Q: The target is an MbcA/ParS/Xre antitoxin family protein.

Target sequence: MTDLEILSSDVIALGNQLRAASLRALEIITVTDGELAEKLLQTFGNADFAASWLVLSQPHFNGKNPLEVLSGGQRDEVVNVLRRIQYGICA

Starting nanobody: QVQLQESGGGLVQAGGSLRLSCAVSGSTISDYIMGWYRQAPGKQREFVASIFDSGTTAYRDSVKGRFTISRDNAKNTVYLQMNSLKPEDTAVYYCNADGIPYGFGRPAENYWGQGTQVTVSS

A model of the two together, with the target as the first chain:
């Protein structure tokens, strides 16, 4: 097995773990902040895409991911960015 | 192969009720976040409701209190009970399944049904 094959397998496994954690984060938001959860699901069109956005680095947040911004208490910044995505229309 | 089949759509008067069903084959619904989305002609697809594997539910604000998502694991089926229907609920309703990884090496899965038409007359 080549070094690239081994590394590829590791990257896939880490990606699956990140996806699972991101979906748990979305579920926690659903319980604690139903309005934000609705906006996430509406903006991204399914749970996997919404959860993925929560854990990806975003230029709007100076390279932080939205989950970091939420945990820091800046919910309104996240909502404002979601509104811009929804109304900024990638058609 | 995972397949989703919606049913239960139709024409109904405003104030009426419908129950949509989404029968799933090729996998077990308890492994998925199940959801309903809808799309009217010329409009963006919009979120309606979802139910997590834990039973946690989320709703679009405009349907909260009127619509209920539920599932029957024994029948491998997800339902959307729609009460107090309004003309603005008119759309094609789509069932969605988002796979939740349950071990190393299992990729996430995302599936859509073909949709069922709901028409609410005033």
């Amino acid at each position: 097995m080549t070094d690239l094959e081994i590394l590829s397998s590791d990257v896939i496994a880490l990606g699956n773990q990140l996806r699972a954690a991101s979906l748990r984060a979305l579920e926690i938001i659903t319980v604690t902040d139903g309005e934000l959860a609705e906006k996430l699901l509406q903006t991204f069109g399914n749970a996997d895409f919404a959860a993925s956005w929560l854990v990806l680095s975003q230029p709007h947040f100076n390279g932080k991911n939205p989950l970091e911004v939420l945990s820091g208490g800046q919910r309104d910044e996240v909502v404002n960015v979601l509104r811009r995505i929804q109304y900024g229309i990638c058609a | 192969q995972v397949q989703l089949q919606e049913s239960g759509g139709g024409l109904v008067q405003a104030g009426g009720s419908l129950r949509l069903s989404c029968a799933v084959s090729g996998s077990t619904i308890s492994d998925y976040i199940m959801g309903w989305y809808r799309q009217a002609p010329g409009k963006q697809r919009e979120f309606v409701a979802s139910i997590f594997d834990s039973g946690t539910t989320a709703y679009r604000d405009s349907v909260k209190g009127r619509f209920t998502i539920s599932r029957d694991n024994a029948k491998n089926t997800v339902y959307l009970q729609m009460n107090s229907l309004k003309p603005e609920d008119t759309a094609v309703y789509y069932c969605n399944a988002d796979g939740i990884p349950y071990g190393f090496g299992r990729p996430a899965e995302n599936y859509w049904g073909q949709g069922t038409q709901v028409t609410v007359s005033s």

A: The structures and binding effects described here, however plausible, are computed rather than measured.

Q: Numbering sequentially along each chain, what does T to R at nanobody position 56, in CDR2, do?

A: It is predicted to weaken binding, so the starting design remains the parent. Neither version can be placed reliably on the target, so contacts offer no explanation.

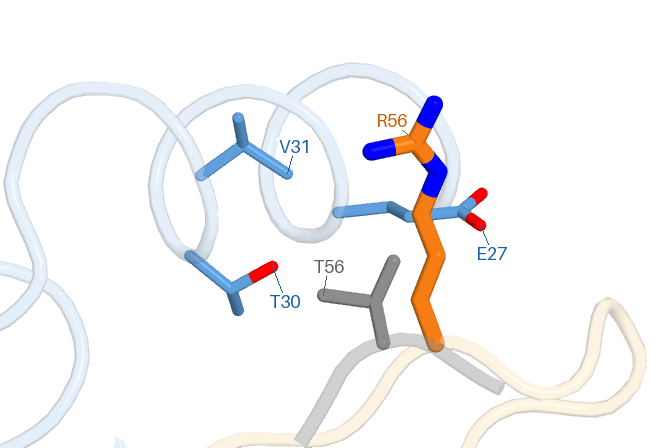
T to R at position 56, with the old side chain in gray, the new one in orange and target residues E27, T30 and V31 in blue. In every panel, a dashed line is a polar contact in that particular model; the discussion ignores those that don't recur across predictions.

Q: What about G to S at position 103, in CDR3?

A: Computed binding goes up, and this mutant becomes the parent. The complex now has a credible pose, though S103 makes no consistent contact with the target. Serine is less flexible than glycine and may help by steadying the loop.

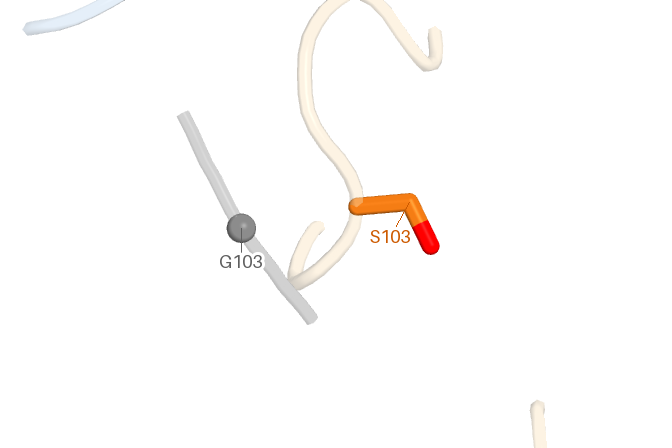
G to S at position 103, with no target residue near enough to draw.

Q: And A to L at position 58, in CDR2?

A: Predicted binding is essentially unchanged, so the parent keeps alanine. A58 only grazes target T30 and L41, whereas leucine nestles against both, plus G34 and A37. However, the binder's F47 loses its packing against target Q42, which may offset the gain.

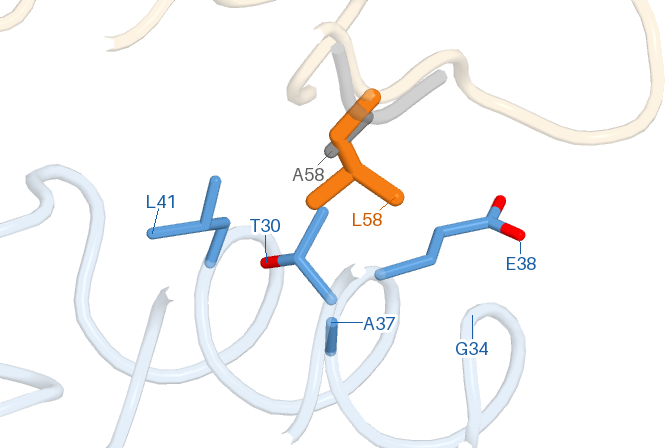
A to L at position 58, with target T30, G34, A37, E38 and L41.

Q: How does T to M at position 56 fare?

A: It is strongly disfavored by the calculation. The parent's T56 hydrogen-bonds to target E27 and rests against E27 and T30, while the mutant has no dependable pose. Methionine is longer and lacks the hydroxyl. Since arginine also lost, this spot probably suits a short polar side chain.

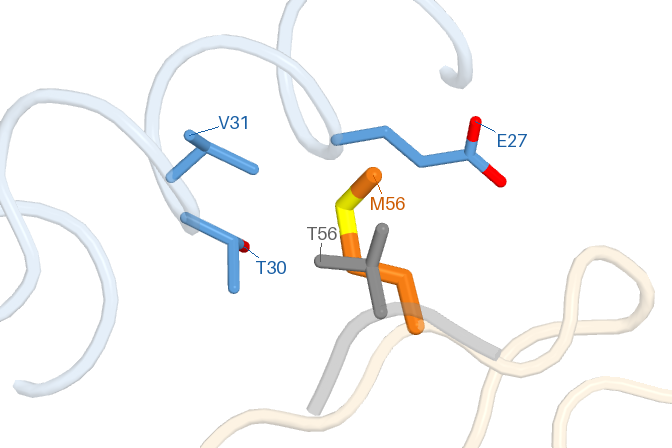
T to M at position 56, with target E27, T30 and V31.

Q: What happens with S to Q at position 54, also in CDR2?

A: The predicted effect is negative, so serine stays. S54 hydrogen-bonds to target E27, which glutamine merely brushes. Glutamine can donate hydrogen bonds too, but it may be too long to meet this carboxylate.

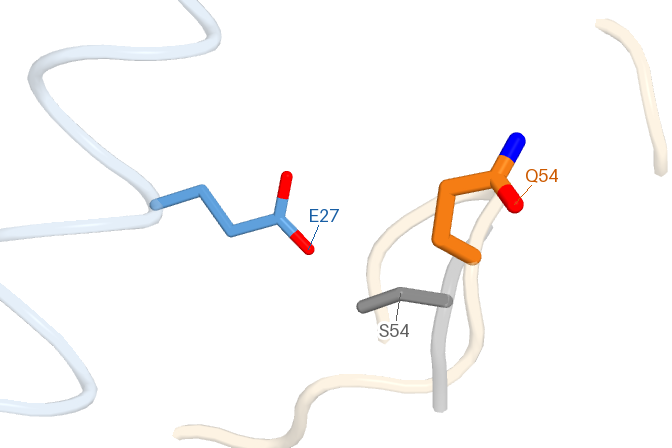
S to Q at position 54, with target E27.

Q: And G to A at position 99, in CDR3?

A: Computed binding holds about level, and the parent is retained. Both residues hydrogen-bond to target R19 through the backbone, which needs no side chain. The binder's Y37 gains a hydrogen bond to the backbone of target G45, without evident benefit.

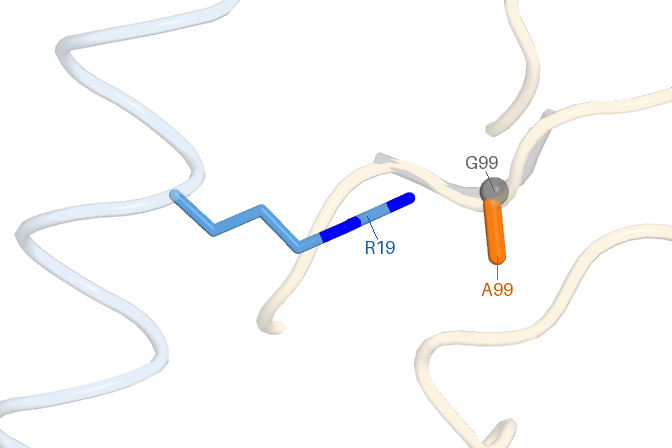
G to A at position 99, with target R19.

Q: What about G to R at position 99?

A: It is predicted to strengthen binding, and R99 joins S103 in the parent. The backbone hydrogen bond to target R19 disappears, and arginine only skims target L23, so the contacts do not explain the gain.

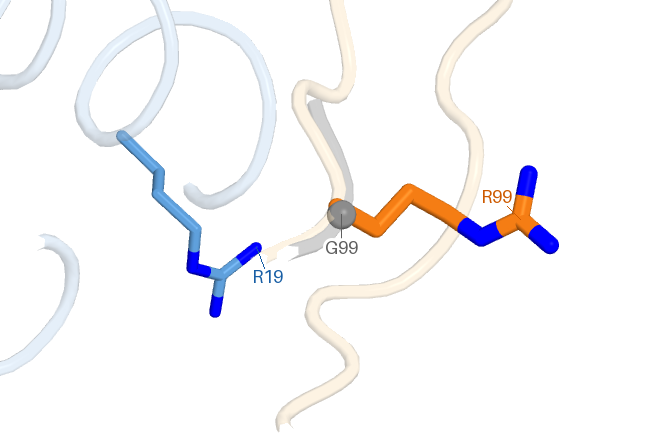
G to R at position 99, with target R19.

Q: What does Y to R at position 102, further along CDR3, do?

A: The calculation favors it, and it is carried forward. Y102 has only a glancing contact with target A20, whereas R102 makes a backbone hydrogen bond to target N16. The binder's S103 gains such a bond to N16, while its R106 loses one. This suggests a better-seated loop, with no sign of a new salt bridge.

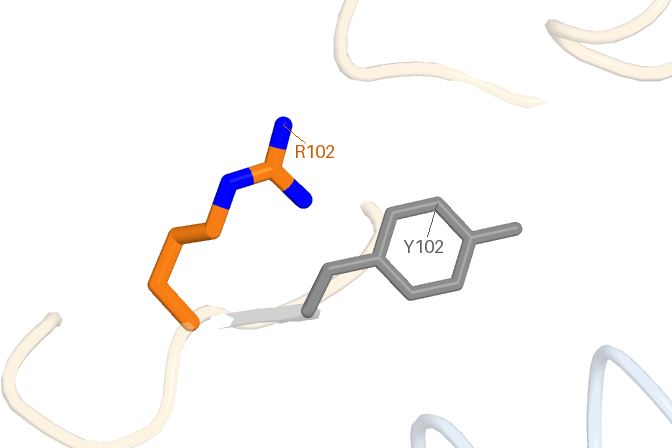
Y to R at position 102, with the old binder laid onto the new pose and no target residue near enough to draw.

Q: Suppose D to N at position 98 is combined with R to Y at position 102, both in CDR3?

A: Computed binding drops sharply, and neither is kept. N98 preserves D98's hydrogen bond to the backbone of target A47 but loses its packing against N46, A47 and D48. Y102 scarcely reaches target N16, and the backbone bonds to N16 from binder positions 102, 103 and 105 vanish. Undoing the earlier gain at 102 probably contributes, but the mutation at 98 is not tested alone.

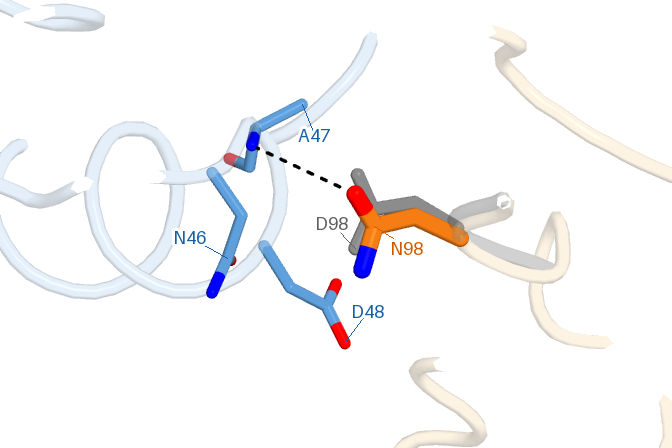
D to N at position 98, with target N46, A47 and D48.

Q: And S to Y at position 54?

A: The predicted effect is strongly negative. Tyrosine gives up the hydrogen bond to target E27 and finds no lasting contact, while the binder's R102 and S103 lose their backbone bonds to target N16. As with glutamine, a larger side chain seems a poor fit, and serine stays.

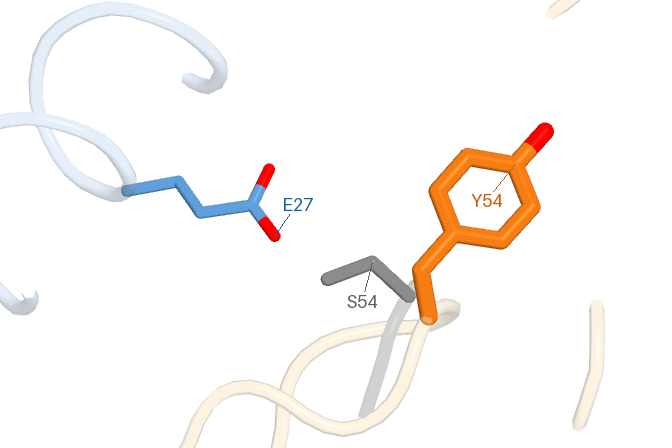
S to Y at position 54, with target E27.

Q: How about A to Q at position 108, in CDR3?

A: Computed binding goes down, so alanine remains. Glutamine keeps alanine's contact with target R19 and adds target D48. The binder's R99 gains a backbone bond to R19, and its P101 meets target A20. But binder I100 leaves target L23, and S103 loses its bond to target N16. Those losses may outweigh the additions.

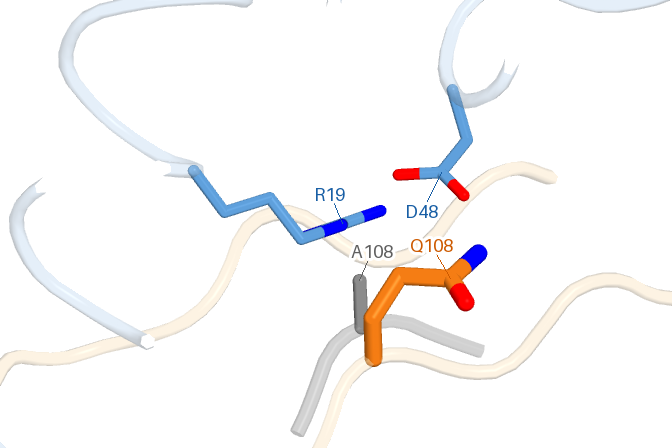
A to Q at position 108, with target R19 and D48.

Q: What does F to I at position 52, in CDR2, do?

A: It is predicted to weaken binding greatly and is dropped. F52 lies against L26, E27 and T30 on a target helix, while the mutant cannot be placed with confidence. Isoleucine is also hydrophobic, so the ring's broad, flat shape probably matters.

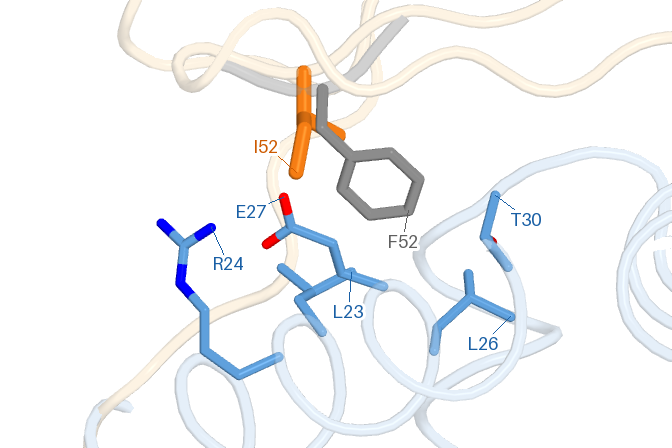
F to I at position 52, laid onto the parent's pose, with target L23, R24, L26, E27 and T30.

Q: And F to D at position 52?

A: The calculation strongly disfavors it, and F52 stays. Again no reliable pose emerges. Aspartate removes the ring and would put a negative charge near target E27, and either change could be costly.

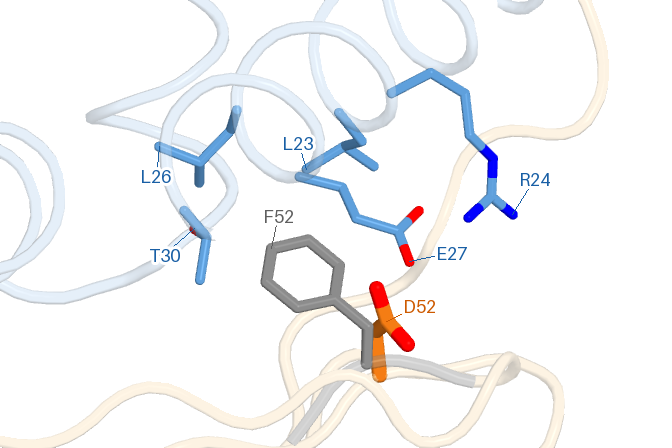
F to D at position 52, laid onto the parent's pose, with target L23, R24, L26, E27 and T30.

Q: What about F to Y at position 52?

A: The predicted effect is negative, though less severe, and the parent stands. Tyrosine preserves the packing against target L26, E27 and T30 and adds a hydrogen bond to T30. In CDR3, P101 gains contact with target A20, but R102 loses its backbone bond to target N16. Accommodating the hydroxyl may shift the binder.

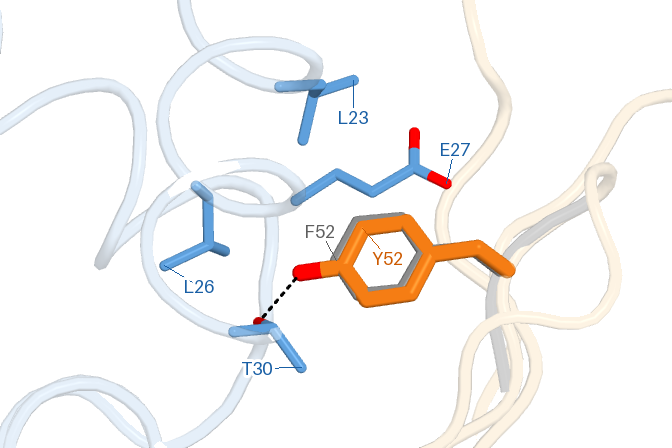
F to Y at position 52, with target L23, L26, E27 and T30.

Q: Suppose A to L at position 58 is combined with N to Q at position 96, in CDR3?

A: Computed binding goes up, and both enter the parent. L58 again replaces alanine's light contacts with packing against target T30, G34, A37 and L41. The longer Q96 settles against target N46, which N96 hardly reaches, and the binder's Y37 gains a hydrogen bond to the backbone of target G45. Leucine alone is neutral in an earlier parent and Q96 is untested alone, so the gain could come from Q96 or from the combination.

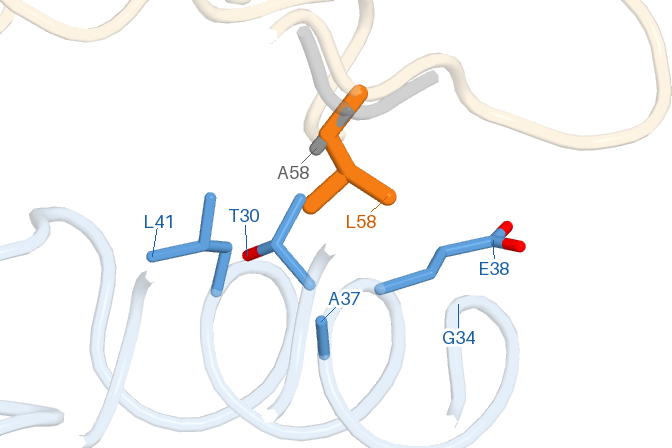
A to L at position 58, with target T30, G34, A37, E38 and L41.

Q: How does G to L at position 105, in CDR3, fare?

A: It is disfavored by the calculation, so glycine stays. G105's backbone hydrogen bond to target N16 gives way to faint contacts with S9, I12 and N16. The binder's F104 and R106 gain backbone bonds to N16 as R102 loses its own, and P101 meets target A20 as I100 leaves target L23. Glycine may permit a loop shape that leucine disturbs.

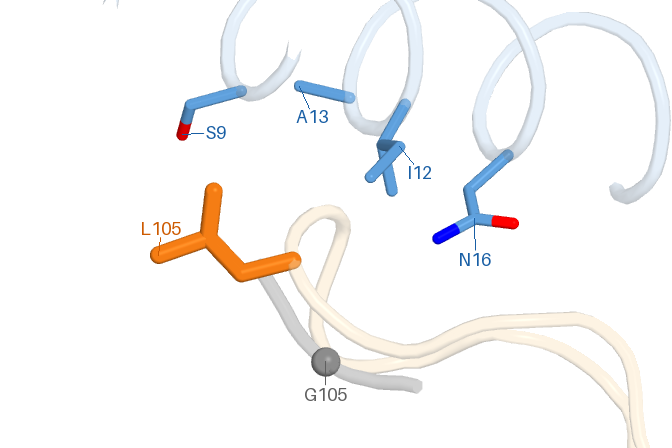
G to L at position 105, with target S9, I12, A13 and N16.

Q: And D to Q at position 53, in CDR2?

A: Computed binding falls steeply, and the mutation is not kept. D53 forms a salt bridge with target R24, despite lying near the like-charged E27, while glutamine holds no stable contact. The binder's F104 gains contacts with target I12, G15 and N16, but its I33 loses target L23, and its P101 and G105 lose their contacts with N16. The salt bridge appears to be worth more than relief from the repulsion.

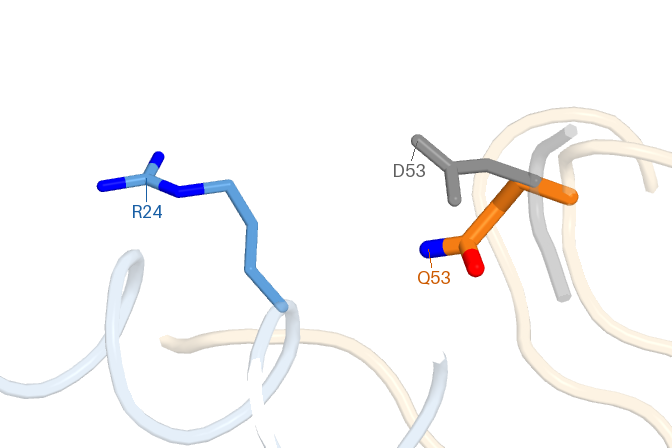
D to Q at position 53, with target R24.

Q: Which design comes out best overall?

A: The current parent, which differs from the start by L58, Q96, R99, R102 and S103. It is predicted to bind far better than the start, with a confidently modelled interface.

Its sequence: QVQLQESGGGLVQAGGSLRLSCAVSGSTISDYIMGWYRQAPGKQREFVASIFDSGTTLYRDSVKGRFTISRDNAKNTVYLQMNSLKPEDTAVYYCQADRIPRSFGRPAENYWGQGTQVTVSS

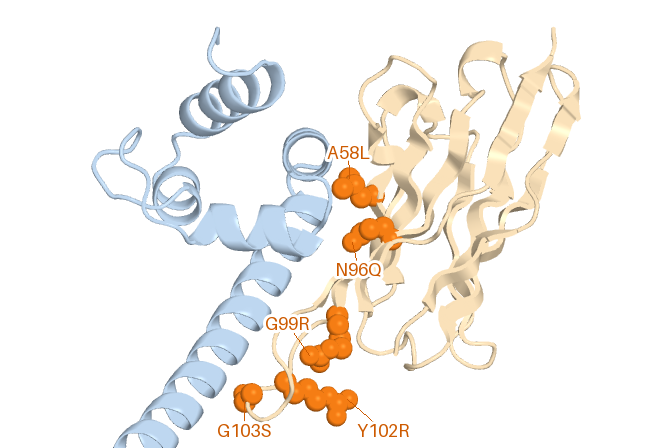
The final complex, with the target in pale blue, the binder in pale orange and side chains that differ from the start as orange spheres.

Q: What does this target want from a binder?

A: In CDR2, the predictions favor a phenyl ring at 52 against target L26, E27 and T30, an acidic residue at 53 facing target R24, and small hydroxyl-bearing residues at 54 and 56 for target E27. They favor leucine at 58, against the target's T30 to L41 patch, when paired with glutamine at 96 beside target N46.

In CDR3, they favor R99, R102 and S103, with G105 and A108 left small, in a loop that makes backbone hydrogen bonds to target N16. D98 sits against target A47 and D48. The framework's Y37, R45, F47, R60 and D61 meet the target between E38 and N46, though no mutant tests them.

The predictions argue against replacing the ring at 52, neutralizing 53, or enlarging 54, 56, 105 or 108. Even a new contact can lower computed binding when it comes with losses elsewhere in the interface.